Student: An arginine on a target helix sits among leucines and a valine, a charge in a greasy patch. What protein is this?

Tutor: A probable nicotinate-nucleotide adenylyltransferase from a Chloroflexota bacterium, and our binder is a nanobody. All structures and binding outcomes here are computational estimates, and none has been measured.

Student: The target sequence is: MTSALVAAPDTAQAPERTTRGPRRIGILGGTFDPPHVGHLWLATMAADAIGLDRVLFMPAAQPPHKRRRGLTRPTDRLVMTRLAIAGDDLFELTAIEMERPGPSYSIDSVDELERTYGTDAQLFLLMAADSLSSIDTWREPDALLARIEWVVGPRPGSPLPDRSLLEDRFGANASRIHLLEGPSLDVSSSDIRRRVAAGHAIRYLVPRGVEEFIAQQGLYRRR

The starting nanobody, numbered sequentially along its chain, is: QVQLQESGGGLVQAGGSLRLSCAASGRTSSLLEIGWFRQAPGKEREFVATVDLVLDIIVYADFVKGRFTLSRDNAKNMVYLQMNSLKPEDTAVYYCGALKIVHNRLIASNFGYWGQGTQVTVSS

Predicted starting complex, target first:
Amino acid sequence: MTSALVAAPDTAQAPERTTRGPRRIGILGGTFDPPHVGHLWLATMAADAIGLDRVLFMPAAQPPHKRRRGLTRPTDRLVMTRLAIAGDDLFELTAIEMERPGPSYSIDSVDELERTYGTDAQLFLLMAADSLSSIDTWREPDALLARIEWVVGPRPGSPLPDRSLLEDRFGANASRIHLLEGPSLDVSSSDIRRRVAAGHAIRYLVPRGVEEFIAQQGLYRRR
Amino acid sequence: QVQLQESGGGLVQAGGSLRLSCAASGRTSSLLEIGWFRQAPGKEREFVATVDLVLDIIVYADFVKGRFTLSRDNAKNMVYLQMNSLKPEDTAVYYCGALKIVHNRLIASNFGYWGQGTQVTVSS
């Protein structure tokens, strides 16, 4: 009957049942200054390889591992991220890291995401290989790995580590790290910012809406 | 936690108007979308109108056809639905829904927070 659709608020939407398994949700953190096709491709490749039902883009308030002056306003980065994912049902957006002081990708963020998606959801933190190479600069990386599995995509100039190296660093929890194979895109936000400052085109490095917003707001221009 | 409270429902003659209000309280600073759904007896909850709080873009269901207007007061965390030219088929419980995660599909299962609902009855 339709009673599941009219039940109490916490069951008002009938759960969409598949044949089995909890929902699998990728989490893609980043500064997104700007978001670009490399981010979108990493999310897509991970979803294909790991069987993700959704990928949640989670802009950081402060970059956890990068020193950069002139960080674009959080509201502009949020707008650009929203524009970048528009029209794709695979992608979702949250601002939870922007509403909280302190370092990004905290255990508190994982707790909130688990409440949001339900305790039966499986969460995967997505990153590129260069992020993994600097993982020890993150807050409590071992504790984070114990709470959320990691999915690492290839990146030009940053080879994926051998499995044995992961085992040496993370012990038994190394099995919670998934290494992806696939094409890598040599696109970075810093290169895009430099191209705009130099008056060069960024067409096709970012989605059209992001490109238009950058131009309209005058982002990344040199004085 | 986010709490949503609707008000403004009631009985109205066909052709008449009502204004629904939704008050949002609690930890609202990370809400990314808020809006209105409705549910007639024996039917699924259906999208009426929402505002994307990031882009400040309002989207209406096709059946609205200019009869309803969504507006908001950000200082008070209030969202309004002005409903004009009401028809008997608009009779439903109207729910305010909100989410902290933006989705491209505007269906009830994508919303995480709901009010209790307010009844709108349009008599012929």

Where do they meet?

Tutor: Binder CDR1 lies by target Leu93, Thr94 and Glu99, and CDR2 covers the helix bearing that arginine, Arg82. In CDR3, Ile101 rests against target Leu56, Glu92, Thr116 and Tyr117, while Val102 pairs its backbone with target Leu93.

Student: What do the binder edits Ser29Leu, Lys100Ser and Arg105Glu do?

Tutor: The modelled interaction gets weaker. Position 105 in CDR3 trades a salt bridge with target Asp89 for one with target Arg54. Leu29 loses a faint touch on target Glu99, and Ser100 grazes less of the target than lysine does. The pose moves too, so no single edit can be blamed.

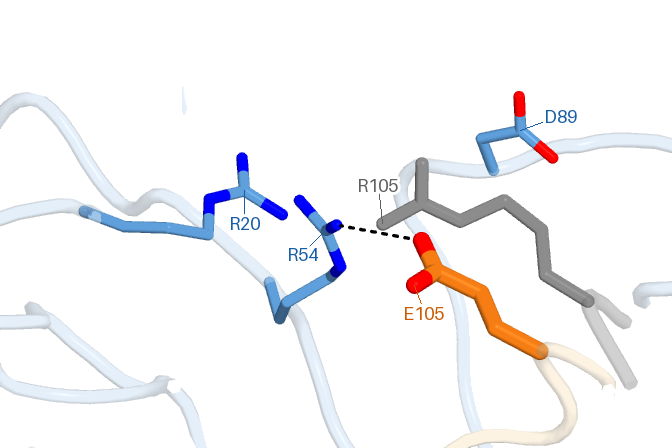
Arg105Glu near target Arg20, Arg54 and Asp89, with the old side chain gray, the new one orange and target residues blue. Throughout, dashed lines are the polar contacts of just the one model drawn; some don't hold up in repeat predictions, and the text doesn't count them.

Student: And Leu32Ile with Val102Lys?

Tutor: Predicted stability is essentially unchanged, so we keep the start. Ile32 holds target Leu93 but loses Thr94. Lys102 brings a positive charge beside target Arg82, yet keeps the backbone hydrogen bond to Leu93, which may explain the tolerance.

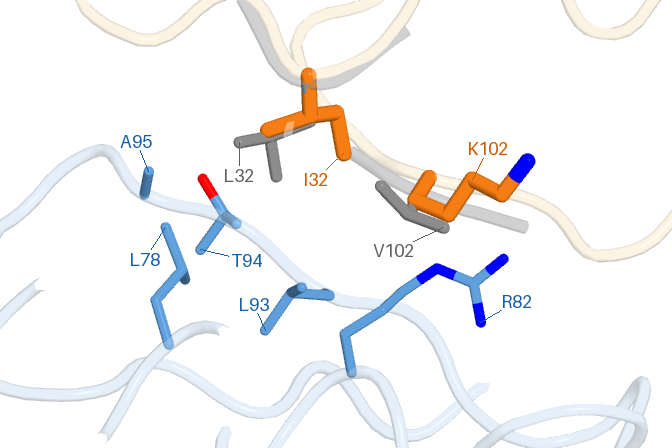
Val102Lys and Leu32Ile with target Leu78, Arg82, Leu93, Thr94 and Ala95.

Student: What about Val54Ile and Arg105Tyr?

Tutor: They are predicted to destabilize the complex greatly. Binder Val54 normally nestles against target Leu78, Val79 and Arg82, where a larger residue might not fit, and tyrosine cannot replace the salt bridge to target Asp89. The variant has no reliable pose, so both explanations are tentative.

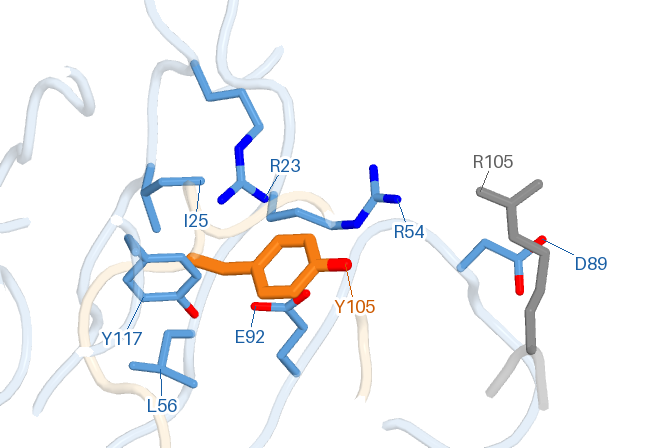
Arg105Tyr laid onto the earlier pose, near target Arg54, Asp89 and Glu92.

Student: Asn104Arg, by itself?

Tutor: It weakens the modelled interaction. This CDR3 asparagine hydrogen-bonds to the backbone of target Asp88. A long arginine may fit that loop poorly despite the nearby acids, though its placement is too uncertain to tell.

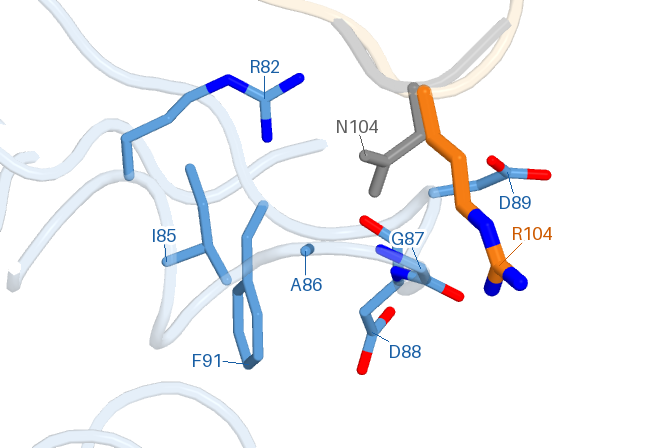
Asn104Arg laid onto the earlier pose, beside target Asp88, Asp89 and Phe91.

Student: How does Val102Ile with Asn104Ser fare?

Tutor: The pair is predicted to stabilize the complex and becomes the working design. Ile102 keeps the backbone bond to target Leu93, while Ser104 gives up target Asp88 and only brushes Asp89. Binder His103 gains a hydrogen bond to the Asp89 backbone, so perhaps the loop settles more comfortably.

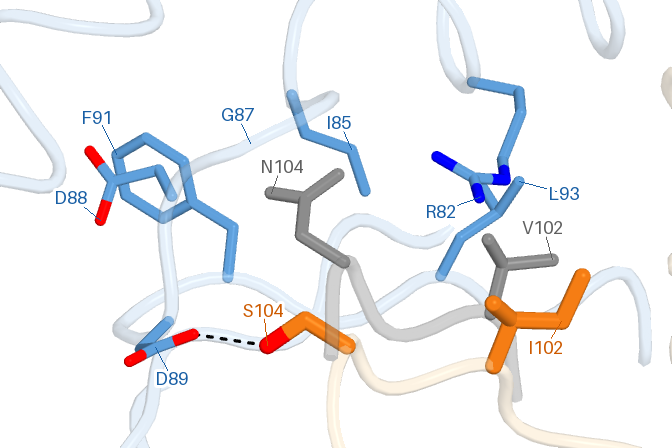
Asn104Ser and Val102Ile near target Arg82, Asp88, Asp89 and Leu93.

Student: On that design, what of Ser29Leu, Asp52Glu and Leu99Thr?

Tutor: The modelled interaction gets stronger, and all three carry forward. Leu29 replaces serine's hydrogen bond to target Glu99 with a backbone bond and packing. Glu52 keeps the CDR2 salt bridge to target Arg82, and binder position 99 makes no lasting contact either way. As the pose adjusts, binder Leu32 reaches target Ala95, while Arg105 loses its bridge to target Asp89. The credit cannot be divided.

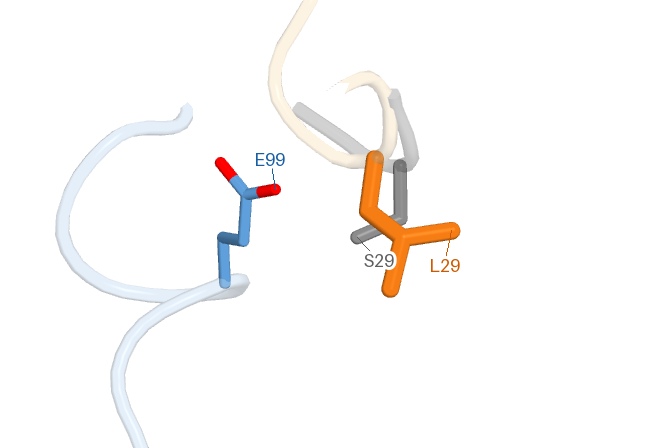
Ser29Leu beside target Glu99.

Student: Then Leu32Phe and Ile102Leu?

Tutor: Here the prediction is a less stable complex. Leu102 preserves the contacts with target Leu93, but Phe32 loses leucine's hold on target Leu93, Thr94 and Ala95. Neighbouring CDR1 residues also stop packing against target Glu99, suggesting that the ring is too bulky.

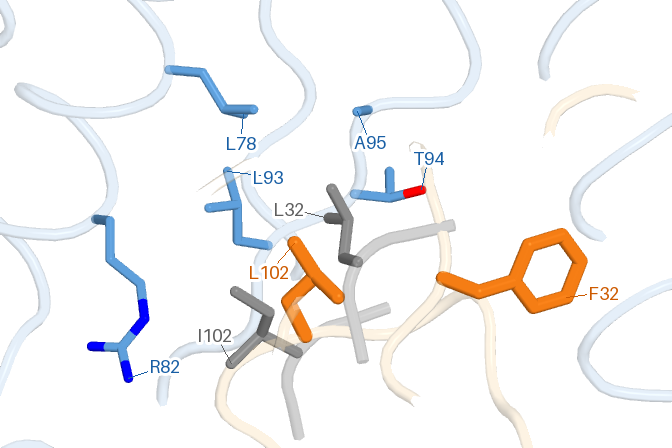
Ile102Leu and Leu32Phe near target Arg82, Leu93, Thr94 and Ala95.

Student: What happens with Glu33Leu and Arg105Glu?

Tutor: They strengthen the modelled interaction and join the working design. Arg105 has no stable partner by now, whereas Glu105 forms a salt bridge with target Arg54. Position 33 has no persistent contact before or after. The first variant also contains Arg105Glu, but there it costs an existing bridge and has different companions, so context probably matters.

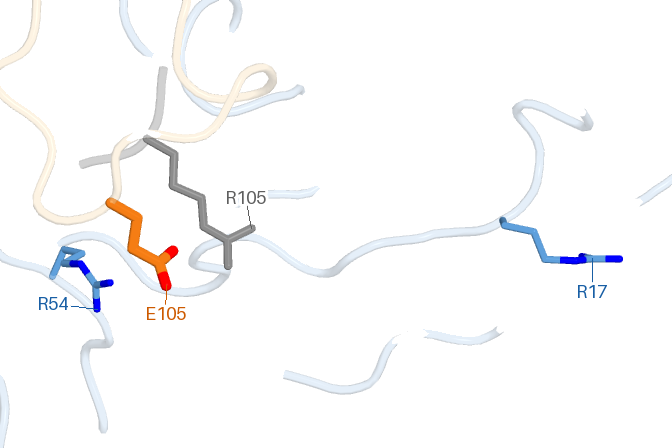
Arg105Glu with target Arg17 and Arg54.

Student: And Leu53Lys alone?

Tutor: This edit is predicted to stabilize the complex, so it stays. Neither side chain at this CDR2 position steadily touches the target. The pose changes and binder Ile102 gains packing against target Arg82, so the benefit may be indirect.

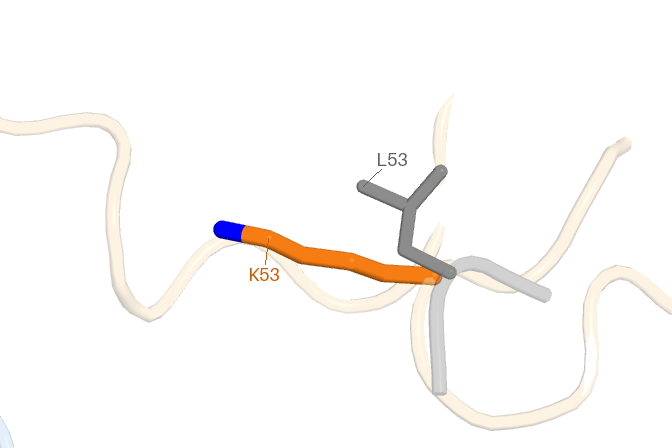
Leu53Lys, with no target residue close enough to draw.

Student: How about Leu33Gln, Glu52Asp and Ser104Asn?

Tutor: The modelled interaction weakens. Gln33 stays off the target, and Asp52 still bridges to target Arg82. Asn104 hydrogen-bonds to the backbone of target Asp88, Asp89 and Phe91, but lacks serine's packing against target Arg54. Extra hydrogen bonds do not guarantee a gain, and the contacts leave the cause unclear.

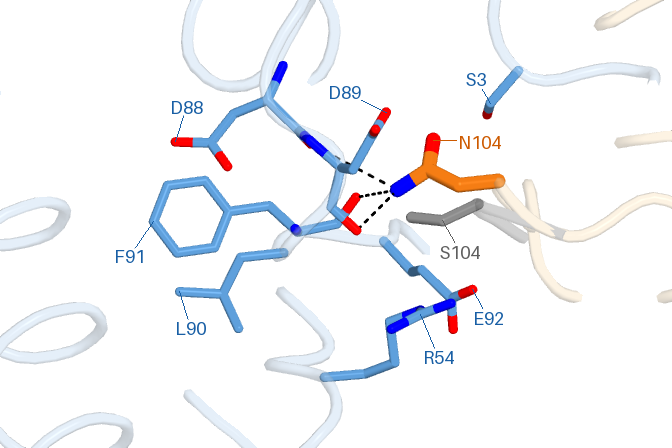
Ser104Asn among target Arg54, Asp88, Asp89, Phe91 and Glu92.

Student: Ile102Val with Ser104Arg?

Tutor: Predicted stability falls. Val102 keeps isoleucine's partners. Arg104 gains a salt bridge to target Asp89 but loses serine's bond to that residue's backbone and its packing on target Arg54. Binder Ile101 also slips off target Thr116. As with Asn104Arg, arginine may be too large here.

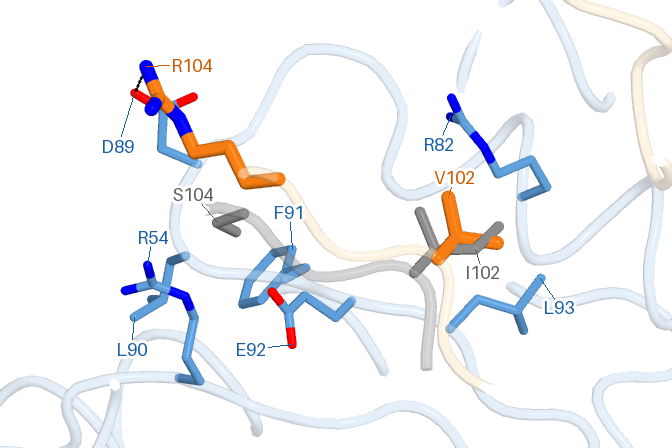
Ser104Arg and Ile102Val near target Arg54, Arg82, Asp89 and Leu93.

Student: What about Ile101Leu with Ile102Val?

Tutor: The modelled interaction gets much weaker. Leu101 still meets target Leu56, Thr116 and Tyr117, but exchanges Glu92 for Thr94, and binder Ser104 loses its backbone bond to Glu92. Val102 keeps its contacts, so isoleucine's shape at 101 may matter, although that edit is not isolated.

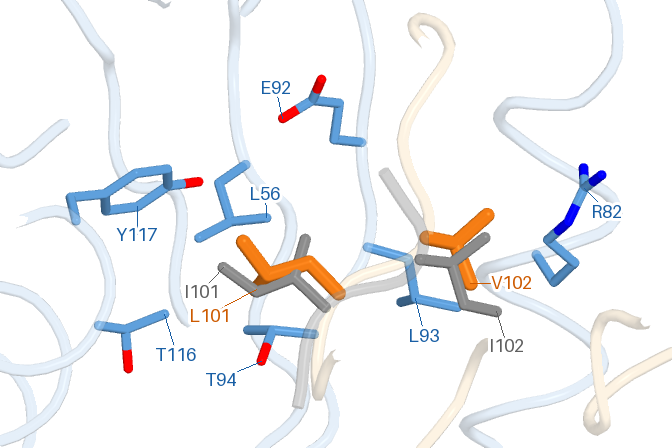
Ile101Leu and Ile102Val with target Leu56, Glu92, Leu93, Thr94, Thr116 and Tyr117.

Student: And Leu29Asn with Leu33Phe?

Tutor: Together they are predicted to destabilize the complex. Position 29 only skims target Glu99 with either residue, and position 33 still has no steady partner. Binder Ser104 loses packing on target Arg54 while Lys100 gains a bridge to Glu99, so the contacts offer no clear explanation.

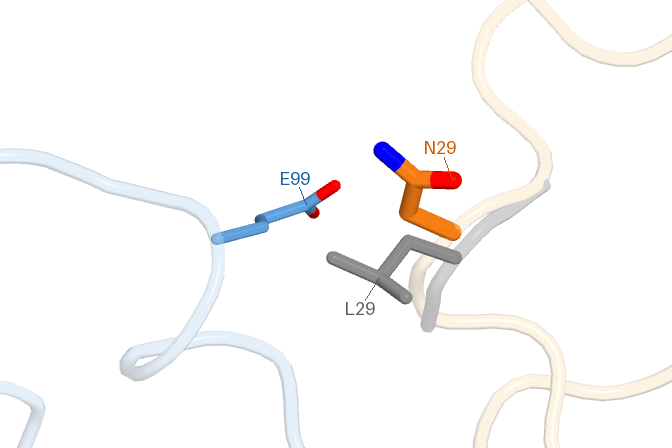
Leu29Asn beside target Glu99.

Student: What do Leu32Asn, Glu52Arg and Ile102Phe do?

Tutor: They sharply weaken the modelled interaction, leaving no trustworthy pose. Plausibly, Asn32 sacrifices greasy packing on target Leu93, Arg52 repels its former partner, target Arg82, and Phe102 crowds both target residues.

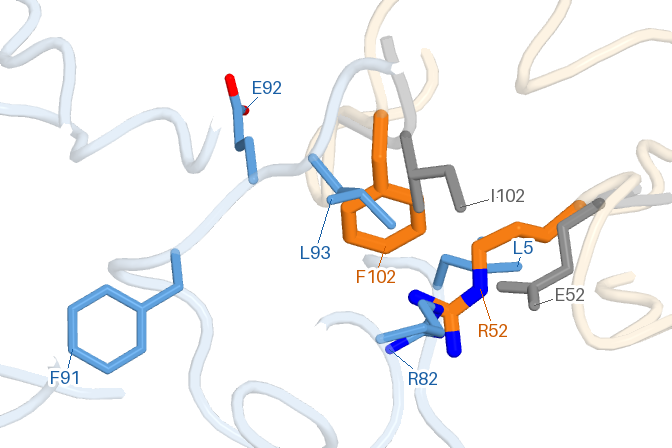
Ile102Phe and Glu52Arg laid onto the earlier pose, near target Arg82, Phe91 and Leu93.

Student: Which design is best overall?

Tutor: The working design as it stands after Leu53Lys. It carries Ser29Leu, Glu33Leu, Asp52Glu, Leu53Lys, Leu99Thr, Val102Ile, Asn104Ser and Arg105Glu, and is predicted to form a far more stable complex than the start, with a confidently modelled interface.

Its sequence is: QVQLQESGGGLVQAGGSLRLSCAASGRTLSLLLIGWFRQAPGKEREFVATVEKVLDIIVYADFVKGRFTLSRDNAKNMVYLQMNSLKPEDTAVYYCGATKIIHSELIASNFGYWGQGTQVTVSS

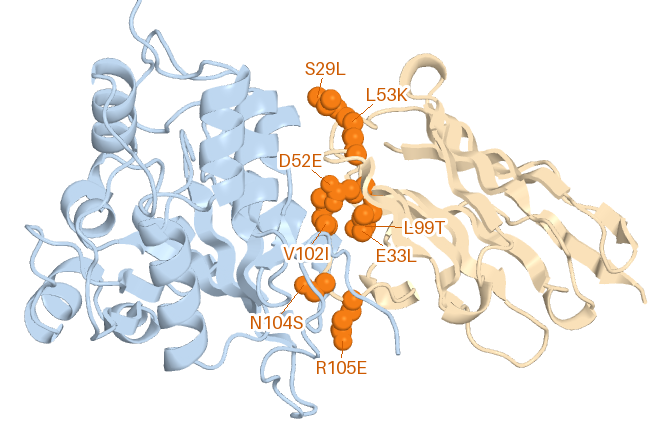
The whole final complex, with the target pale blue, the binder pale orange and side chains that differ from the start as orange spheres.

Student: So what does this target want?

Tutor: The predictions favor an acid at binder position 52 facing target Arg82, with Val54 and Leu55 covering the surrounding helix. They favor aliphatic packing along target Leu93 from Leu32 and Ile102, backbone pairing at 102, and Ile101 against target Leu56, Thr116 and Tyr117. In the final setting, a small serine suits 104, Glu105 complements target Arg54, and Lys100 bridges to target Glu112.

They disfavor arginine at 104. More tentatively, since these come with other edits, avoid aromatic rings at 32 and 102, a positive charge at 52, and even modest reshaping at 54 or 101.